Side-Chain Swaps in an Antibody Against an Inhibitor I9 Domain-Containing Protein

An arginine projects from a helix of the target, an Inhibitor I9 domain-containing protein from Bacteroidales, with glutamates and a phenylalanine close by. The starting antibody Fv meets this helix with both chains, and its heavy CDR-H2 also reaches a nearby loop.

The target sequence is: MDKISFELQREMNSRPFGEFDVIITLMEGVNADSLNLKSYRVLMSNILAARLTAKEVQALAQNEGVEAIEPDAQVGIL

The starting design is: VH: QVQLVQSGAEVKKPGASVKVSCKASGYAISSAAMNWVRQAPGQGLEWMGEILRYRGTTYYDEKFQGRVTMTRDTSISTAYMELSRLRSDDTAVYYCARPNLKNYSGLEYWGQGTTVTVSS VL: DIQMTQSPSFLSASVGDRVTITCRASQSIQDFLAWYQQKPEKAPKRLIYKASSLQSGVPSRFSGSGSGTEFTLTISSLQPEDFATYYCQQVFTVYQTFGQGTKLEIK

In silico complex, binder last:
């Protein structure tokens, strides 16, 4: 729960069967392969982007190698 | 120090539109959600909607869906709420508000409010 | 939609009284609840977040409790500056809802 940002938790509460674009921050030294994700992109050495279900986000929050999960908020042109 | 300063009072006719601005200082406007809340005279607080941080996804209460548009302009650190097809029961004080960045549970910072009067 | 019902709508009390205001949600919102104080012609002020966490700078006579569907705001000893209108707000979903408010008046 502390690992999932408040904004992401509210979106998941609103769409419990939806999919969410997320940023996953790993604990230092953690290998992304240890998360058993089907698909992800590496943005930096300890930062991943993925599209996950609410169930998958909640499962990741239980993983000790995960520090934080938050919405993939693009600071864009808009 | 976070501060939200809103545009001045407006008097409108039924059928018109109003666009209220909310200038943010003390933080990057796109780094937190911006909420809009109104209060009709003698009535309670009514949440209208929010524009989320960064990407700017919007969520509007069903009552305002189709009449409200929430935007922001990061170059001048300003958020906007536009309400169209005004009617007399849209007369209210309109507030912008944002959550605390650490504890998003509720709205910590509020603008001073903008009075919008809709009369024939 | 999540409905928030406050009780009572009006409360008359004296300085020094202990006051309790209740807020009920139409479905579980866990602890995703905030409490606000609003004085006439002023913007609301957040008092409590996460149902029970006291906002910095808010006097310790204010406390919040509850989770799920029933929540309370308690003022342990009313002060003259506490006469105001109080609102709860669910922030469980992206579609937020305020309670209708409780006006606290001087007896």
């Amino acid at each position: 729960m502390d690992k999932i940002s408040f904004e992401l938790q509210r979106e998941m509460n609103s769409r419990p069967f939806g999919e969410f674009d997320v940023i996953i921050t790993l604990m230092e030294g953690v290998n992304a392969d240890s998360l058993n994700l089907k698909s992800y992109r590496v943005l930096m050495s300890n930062i991943l982007a993925a599209r996950l279900t609410a169930k998958e986000v909640q499962a990741l929050a239980q993983n000790e190698g995960v520090e934080a999960i938050e919405p993939d908020a693009q600071v864009g042109i808009l | 120090q976070v501060q939200l300063v809103q545009s001045g009072a407006e008097v409108k006719k039924p059928g018109a539109s109003v666009k209220v601005s909310c200038k943010a200082s003390g933080y990057a406007i796109s780094s937190a959600a911006m909420n809009w809340v109104r209060q009709a005279p003698g009535q309670g607080l009514e949440w209208m909607g929010e524009i989320l941080r960064y990407r700017g996804t919007t969520y509007y209460d069903e009552k305002f869906q189709g009449r409200v548009t929430m935007t922001r302009d990061t170059s001048i650190s300003t958020a906007y709420m536009e309400l169209s097809r005004l009617r007399s029961d849209d007369t209210a004080v309109y507030y912008c508000a944002r959550p605390n960045l650490k504890n998003y549970s509720g709205l910590e910072y509020w603008g001073q409010g903008t009075t919008v009067t809709v009369s024939s | 939609d999540i409905q928030m019902t406050q009780s009572p709508s009006f409360l008359s009390a004296s300085v020094g009284d202990r006051v309790t205001i209740t807020c009920r949600a139409s479905q579980s919102i866990q602890d995703f609840l905030a409490w606000y104080q609003q004085k006439p012609e002023k913007a609301p002020k957040r008092l409590i977040y996460k149902a029970s966490s006291l906002q910095s700078g808010v006097p310790s006579r204010f406390s919040g409790s509850g989770s799920g569907t029933e929540f309370t705001l308690t003022i342990s000893s009313l002060q003259p500056e506490d006469f105001a209108t109080y609102y709860c707000q669910q922030v469980f979903t992206v579609y937020q809802t305020f309670g209708q408010g409780t006006k606290l008046e001087i007896k």

Every structure and binding outcome here is computed, and none has been measured. Numbering is sequential along each chain. Antibody residues are marked heavy or light, and all others belong to the target. Each mutant is built on and compared with the working design, the best one so far.

The first mutant is heavy Ser105→Tyr/light Val94→Arg. The serine, in CDR-H3, lies against target Phe6; the valine, in CDR-L3, rests on Arg10 and Glu11 and hydrogen-bonds through its backbone to Ser14. According to the prediction, this mutant binds far worse than the start, which remains the working design. No reliable bound arrangement emerges. An arginine beside target Arg10 may be repelled, but either swap could be responsible.

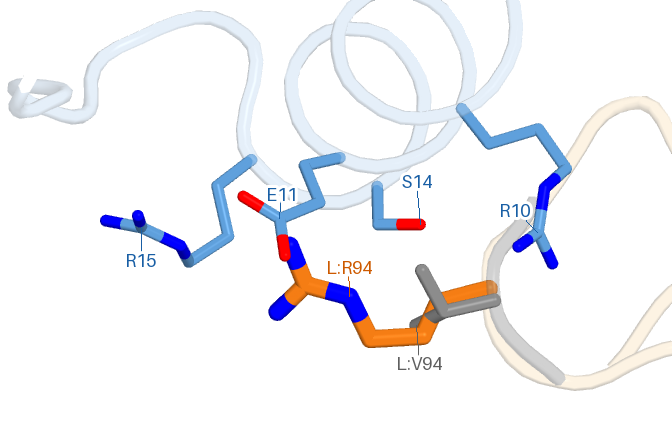
Light Val94→Arg is laid onto the earlier pose near target Arg10, Glu11 and Ser14, with the old side chain gray, the new one orange and target residues blue. Here and below, any dashes link polar atoms that lie close in one sampled model; the description keeps to bonds found in a majority of the models.

Heavy Arg53→Lys/Tyr104→Asn replaces an arginine salt-bridged to target Glu7 and Glu70, and a tyrosine touching Phe6. Once these swaps are made, the antibody is expected to grip about as tightly as before, and neither is kept. The lysine touches Glu7 without the salt bridges, and the asparagine still meets Phe6. Unless the effects cancel, neither the bridges nor the ring seems to contribute much.

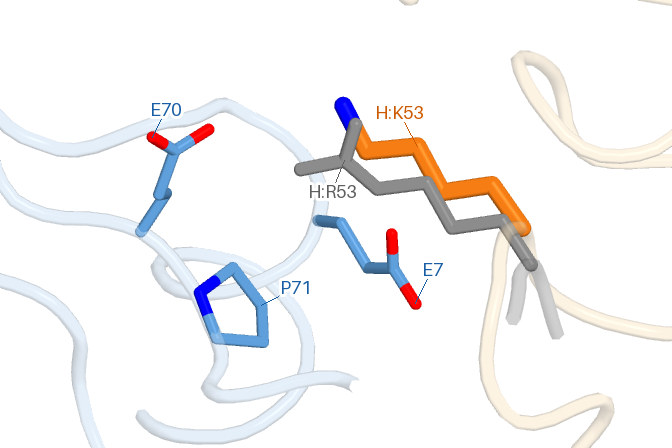
Heavy Arg53→Lys is shown with target Glu7, Glu70 and Pro71.

Heavy Tyr104→Pro changes the same neighbor of Phe6 on its own. With proline in the sequence, predicted affinity is higher, and this becomes the working design. Proline keeps the Phe6 contact, the backbone of light Thr93 gains a hydrogen bond to Arg10, and heavy Leu52 eases away from Glu7. Because proline restricts the backbone, it may hold CDR-H3 in a shape that suits the helix.

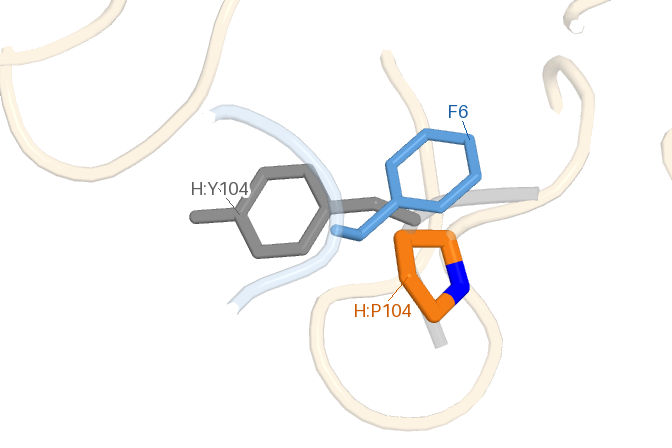
Heavy Tyr104→Pro is shown beside target Phe6.

Heavy Pro104→Tyr/light Val94→Ala returns tyrosine to the place beside Phe6 and trims the valine covering Arg10 and Glu11. In the model, this looks like a much worse binder than the working design, and its placement on the target is uncertain. Giving up proline presumably explains some of the loss, and alanine may add to it by covering less of the helix.

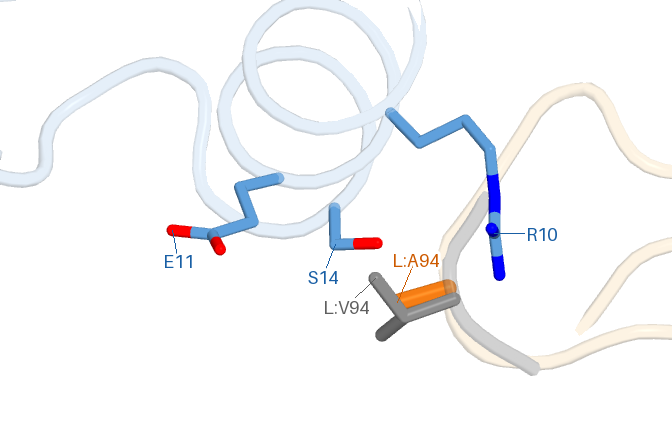
Light Val94→Ala is shown with target Arg10, Glu11 and Ser14.

Heavy Tyr54→Phe/Ser105→Asn alters residues that lean on target Ala73 and Phe6, respectively. Grafting the pair onto the working design leaves its predicted grip essentially unchanged, so it is set aside. Both new side chains only graze their partners; heavy Leu52 regains Glu7, while heavy Arg53 loses its salt bridge to that residue. These contacts may be minor, or their changes may balance.

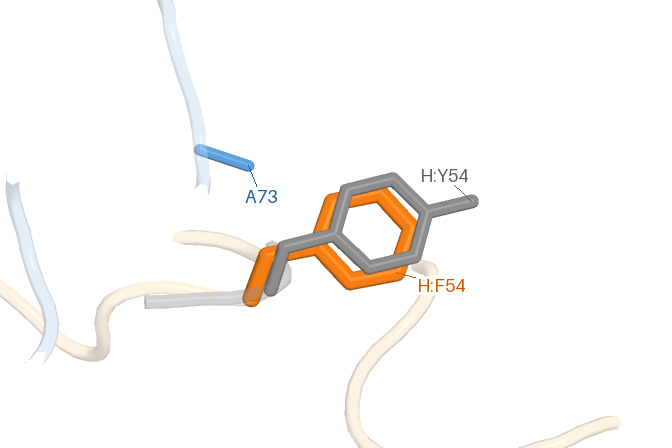
Heavy Tyr54→Phe appears next to target Ala73.

Heavy Leu52→Ser shortens a CDR-H2 residue that only brushes Glu7, Arg10 and Glu11. The prediction has this mutant binding much like the working design, and leucine stays. Serine finds no lasting partner. Heavy Tyr54 picks up Glu7 and Pro71, and heavy Arg55 reaches Gly76, while heavy Ser105 leaves Phe6 and light Thr93 loses its bond to Arg10. The interface appears to trade contacts evenly.

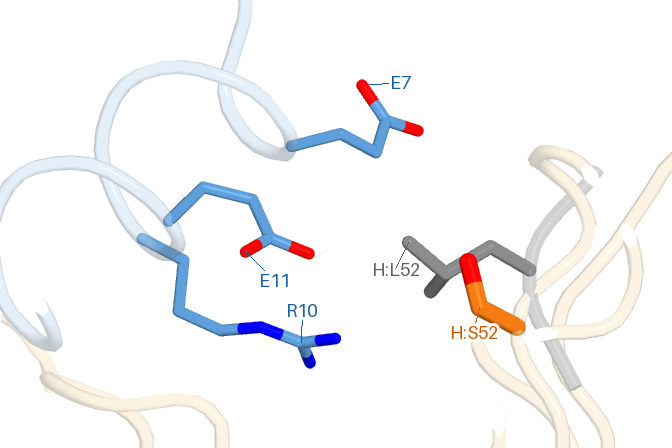
Heavy Leu52→Ser is drawn with target Glu7, Arg10 and Glu11.

Light Phe92→Gln replaces a CDR-L3 residue that lies against target Asn13 and hydrogen-bonds to it through the backbone. Once the swap is made, the antibody is predicted to grip far more loosely. The model settles on no dependable complex. Although glutamine could in principle pair with asparagine, the broad ring probably offers a packing surface that a flexible amide cannot.

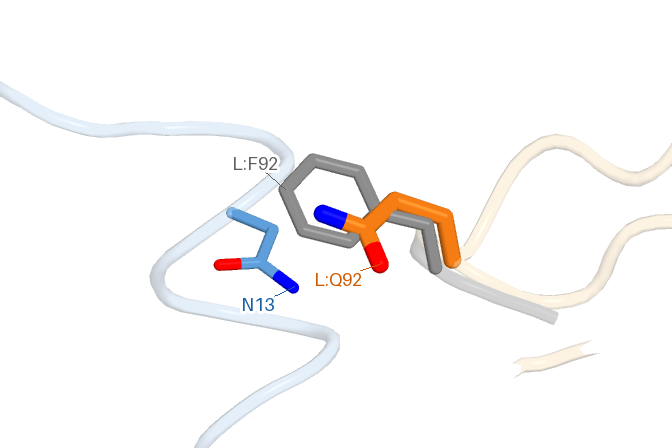
Light Phe92→Gln is shown beside target Asn13.

Heavy Pro104→Phe puts an aromatic ring where proline meets target Phe6. With this swap in place, computed affinity is much lower. The new ring touches Phe6, but heavy Ser105 no longer does. Tyrosine, asparagine, proline and phenylalanine all reach Phe6 from here, so proline's advantage more likely lies in loop shape than in contact alone.

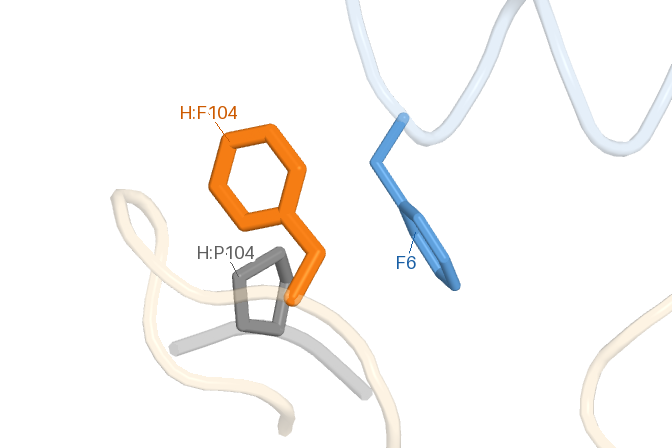
Heavy Pro104→Phe appears with target Phe6.

Heavy Ser105→Trp/light Val91→Ile enlarges a residue on each chain, both touching Phe6. The modelled mutant looks like a better binder and becomes the working design. Tryptophan lies against Phe6, while isoleucine gives up that contact and makes a backbone hydrogen bond to Arg10. Heavy Tyr59 gains a hydrogen bond to Glu11, and heavy Arg53 loses its Glu7 salt bridge. The indole may bury Phe6 more fully, though neither swap can be credited alone.

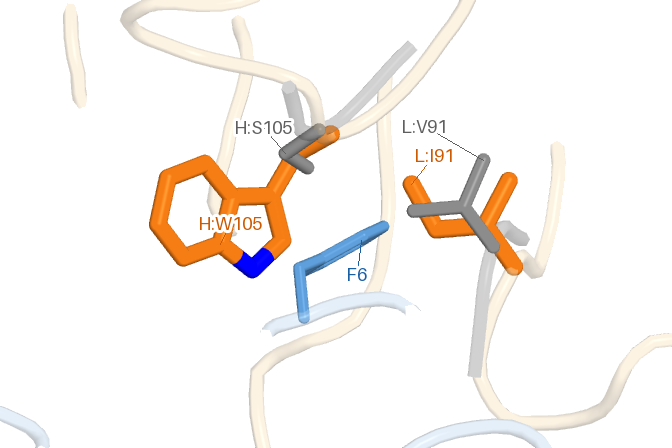
Heavy Ser105→Trp and light Val91→Ile are shown with target Phe6.

Heavy Leu52→Arg/light Val94→Ala changes a leucine now resting on Glu7 and the valine over Arg10 and Glu11. Adding these swaps to the working design greatly loosens its predicted grip. Arginine forms salt bridges with Glu7 and Glu11, and heavy Tyr54 reaches Gln74 and Gly76, but alanine retains only the backbone bond to Ser14. Both mutants carrying this alanine fare badly, which suggests, without isolating the cause, that valine's packing matters.

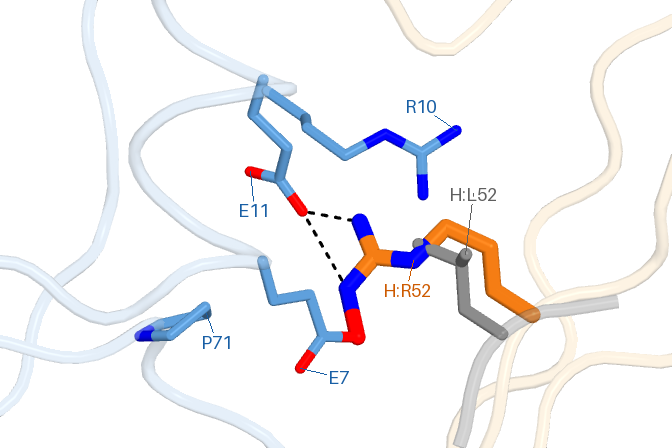
Heavy Leu52→Arg is drawn with target Glu7, Arg10, Glu11 and Pro71.

Light Phe92→His exchanges the ring lying on Asn13 for a smaller, polar one. Once histidine is in the sequence, affinity is predicted to be lower. It keeps the contacts with Asn13 and adds a hydrogen bond, while heavy Arg55 slips off Ala73. As with glutamine, a polar group seems a poor exchange for nonpolar surface, perhaps because it must shed water to bind.

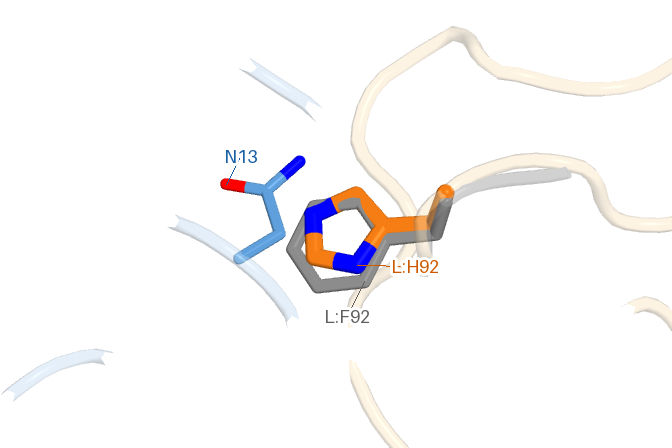
Light Phe92→His is shown next to target Asn13.

Light Val94→Ile adds a carbon to the side chain resting on Arg10 and Glu11. In the prediction, this looks like a worse binder than the working design. Isoleucine preserves the packing and the backbone bond to Ser14, so the contacts do not explain the loss. The space may simply fit valine more closely.

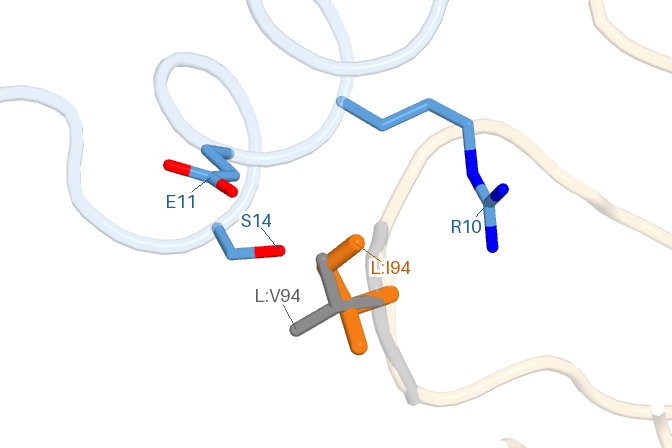
Light Val94→Ile appears with target Arg10, Glu11 and Ser14.

Heavy Tyr59→Glu replaces the CDR-H2 tyrosine that hydrogen-bonds to target Glu11. Grafting it onto the working design loosens the modelled grip. The glutamate makes no stable contact, and light Ile91 and light Thr93 lose their backbone bonds to Arg10, although heavy Arg53 recovers its Glu7 salt bridge. Repulsion from Glu11 plausibly disturbs how the antibody sits on the helix.

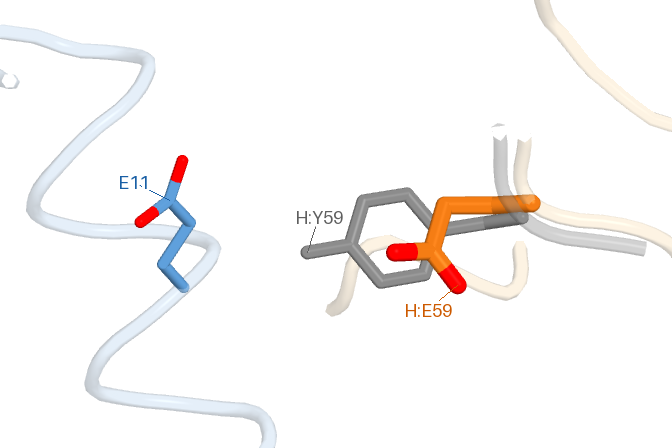
Heavy Tyr59→Glu is shown beside target Glu11.

Light Gln96→Ser shortens a CDR-L3 residue in only marginal contact with Arg10. According to the prediction, this mutant binds better, and it becomes the working design. Serine's contact with Arg10 is also marginal, so no new interaction accounts for the gain. A smaller side chain might leave the arginine or the surrounding loop more room to settle.

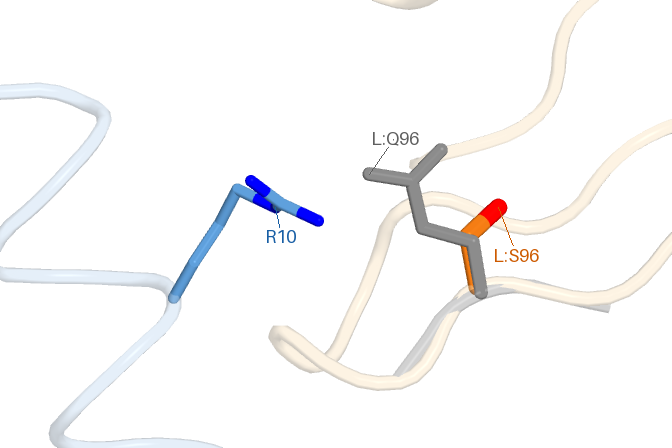
Light Gln96→Ser is drawn with target Arg10.

Light Val94→Thr puts a hydroxyl in place of a methyl group on the residue covering Arg10 and Glu11. After this swap, the antibody is expected to grip more loosely than the working design. Threonine keeps valine's contacts and adds a hydrogen bond to Ser14. Since their shapes are similar, the likely cost is polarity against the hydrocarbon stems of the target side chains.

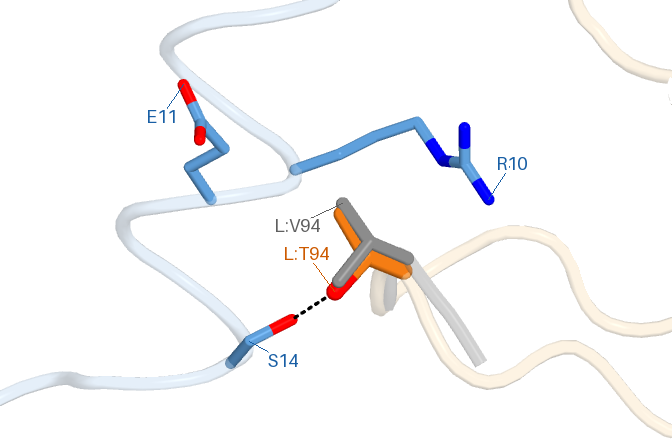
Light Val94→Thr is shown with target Arg10, Glu11 and Ser14.

Light Phe92→Tyr/Val94→His alters both the ring on Asn13 and the valine on Arg10 and Glu11. The mutant is computed to bind far worse. Tyrosine keeps the Asn13 contacts, but histidine trades valine's packing for a hydrogen bond to Glu11. The antibody shifts, parting heavy Leu52 from Glu7, heavy Tyr54 from Ala73 and heavy Tyr59 from Glu11. Histidine's bulk is the likelier cause, though tyrosine may contribute.

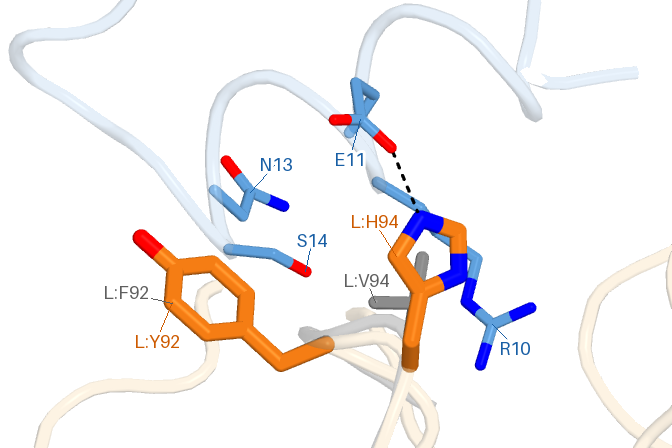
Light Phe92→Tyr/Val94→His appears with target Arg10, Glu11, Asn13 and Ser14.

Heavy Glu50→Arg reverses the charge of the CDR-H2 residue salt-bridged to target Arg10. With arginine here, predicted affinity is far lower, and no trustworthy binding geometry is found. The simplest reading is that attraction has become repulsion at the center of the site, perhaps compounded by the longer side chain.

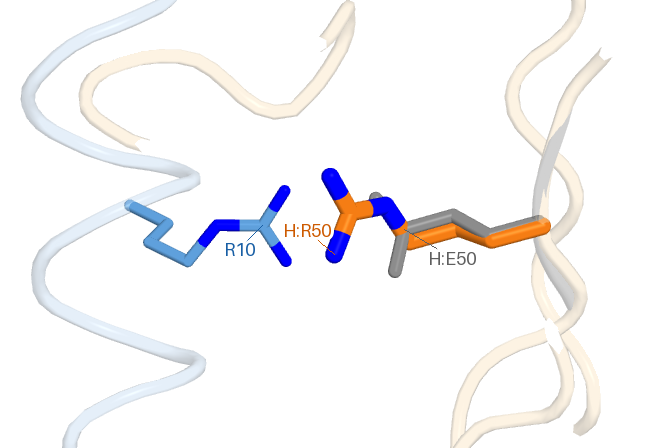
Heavy Glu50→Arg is shown beside target Arg10.

Heavy Arg55→Met/light Val94→Asp replaces the valine on Arg10 and Glu11 together with an arginine that salt-bridges to Glu11, hydrogen-bonds to the Asp72 backbone and touches Ala73. As modelled, this looks like a worse binder than the working design. Methionine meets only Gly76, and aspartate hydrogen-bonds to Ser14 without valine's packing. Heavy Leu52 also loses Glu7, and heavy Tyr59 loses Glu11. Removing a positive charge and adding a negative one near Glu11 could both be costly.

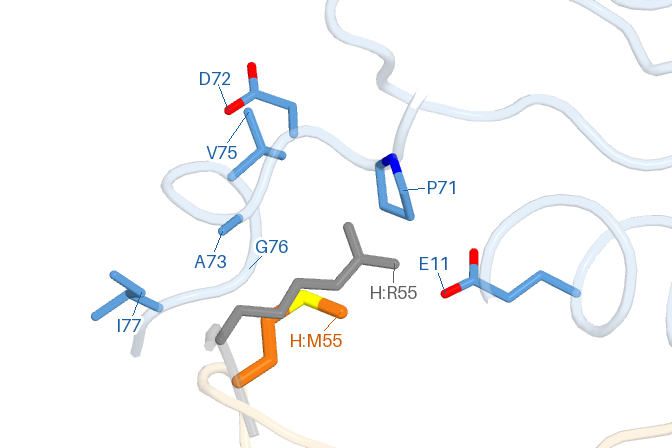
Heavy Arg55→Met is drawn with target residues including Glu11, Asp72, Ala73 and Gly76.

The best design of the series carries heavy Tyr104→Pro/Ser105→Trp and light Val91→Ile/Gln96→Ser. It is predicted to bind far better than the start, with a confidently modelled interface.

Its sequence is: VH: QVQLVQSGAEVKKPGASVKVSCKASGYAISSAAMNWVRQAPGQGLEWMGEILRYRGTTYYDEKFQGRVTMTRDTSISTAYMELSRLRSDDTAVYYCARPNLKNPWGLEYWGQGTTVTVSS VL: DIQMTQSPSFLSASVGDRVTITCRASQSIQDFLAWYQQKPEKAPKRLIYKASSLQSGVPSRFSGSGSGTEFTLTISSLQPEDFATYYCQQIFTVYSTFGQGTKLEIK

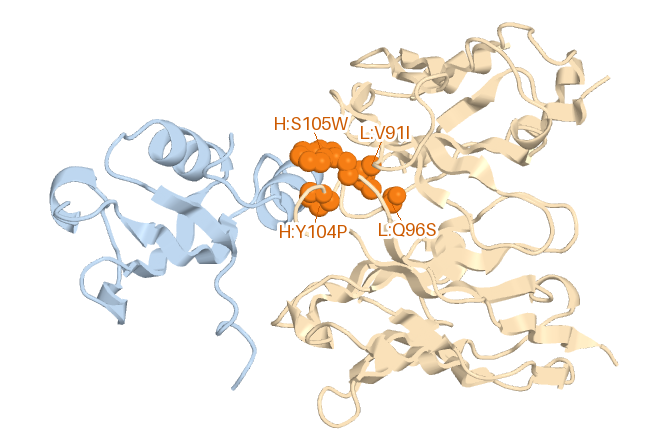
The whole final complex shows the target in pale blue, the antibody in pale orange and side chains that differ from the start as orange spheres.

Against this target, the predictions favor a binder that surrounds Arg10, with an acidic partner at heavy 50, backbone hydrogen bonds from light 91 and 93, and a small serine at light 96. They favor valine at light 94 over Arg10 and Glu11, and a nonpolar ring at light 92 against Asn13. Target Phe6 is best met by proline at heavy 104, alongside light Phe32 and a tryptophan at heavy 105, the last supported only together with isoleucine at light 91. Near Glu11, the preferred design keeps the hydrogen-bonding heavy Tyr59 and the positive heavy Arg55, whereas heavy 52, 53 and 54 appear more tolerant.

The predictions disfavor like charges facing Arg10 or Glu11, aromatic rings at heavy 104, and even modest changes of size or polarity at light 94. At light 92 and 94, trading a well-fitted nonpolar side chain for an extra hydrogen bond is expected to weaken binding.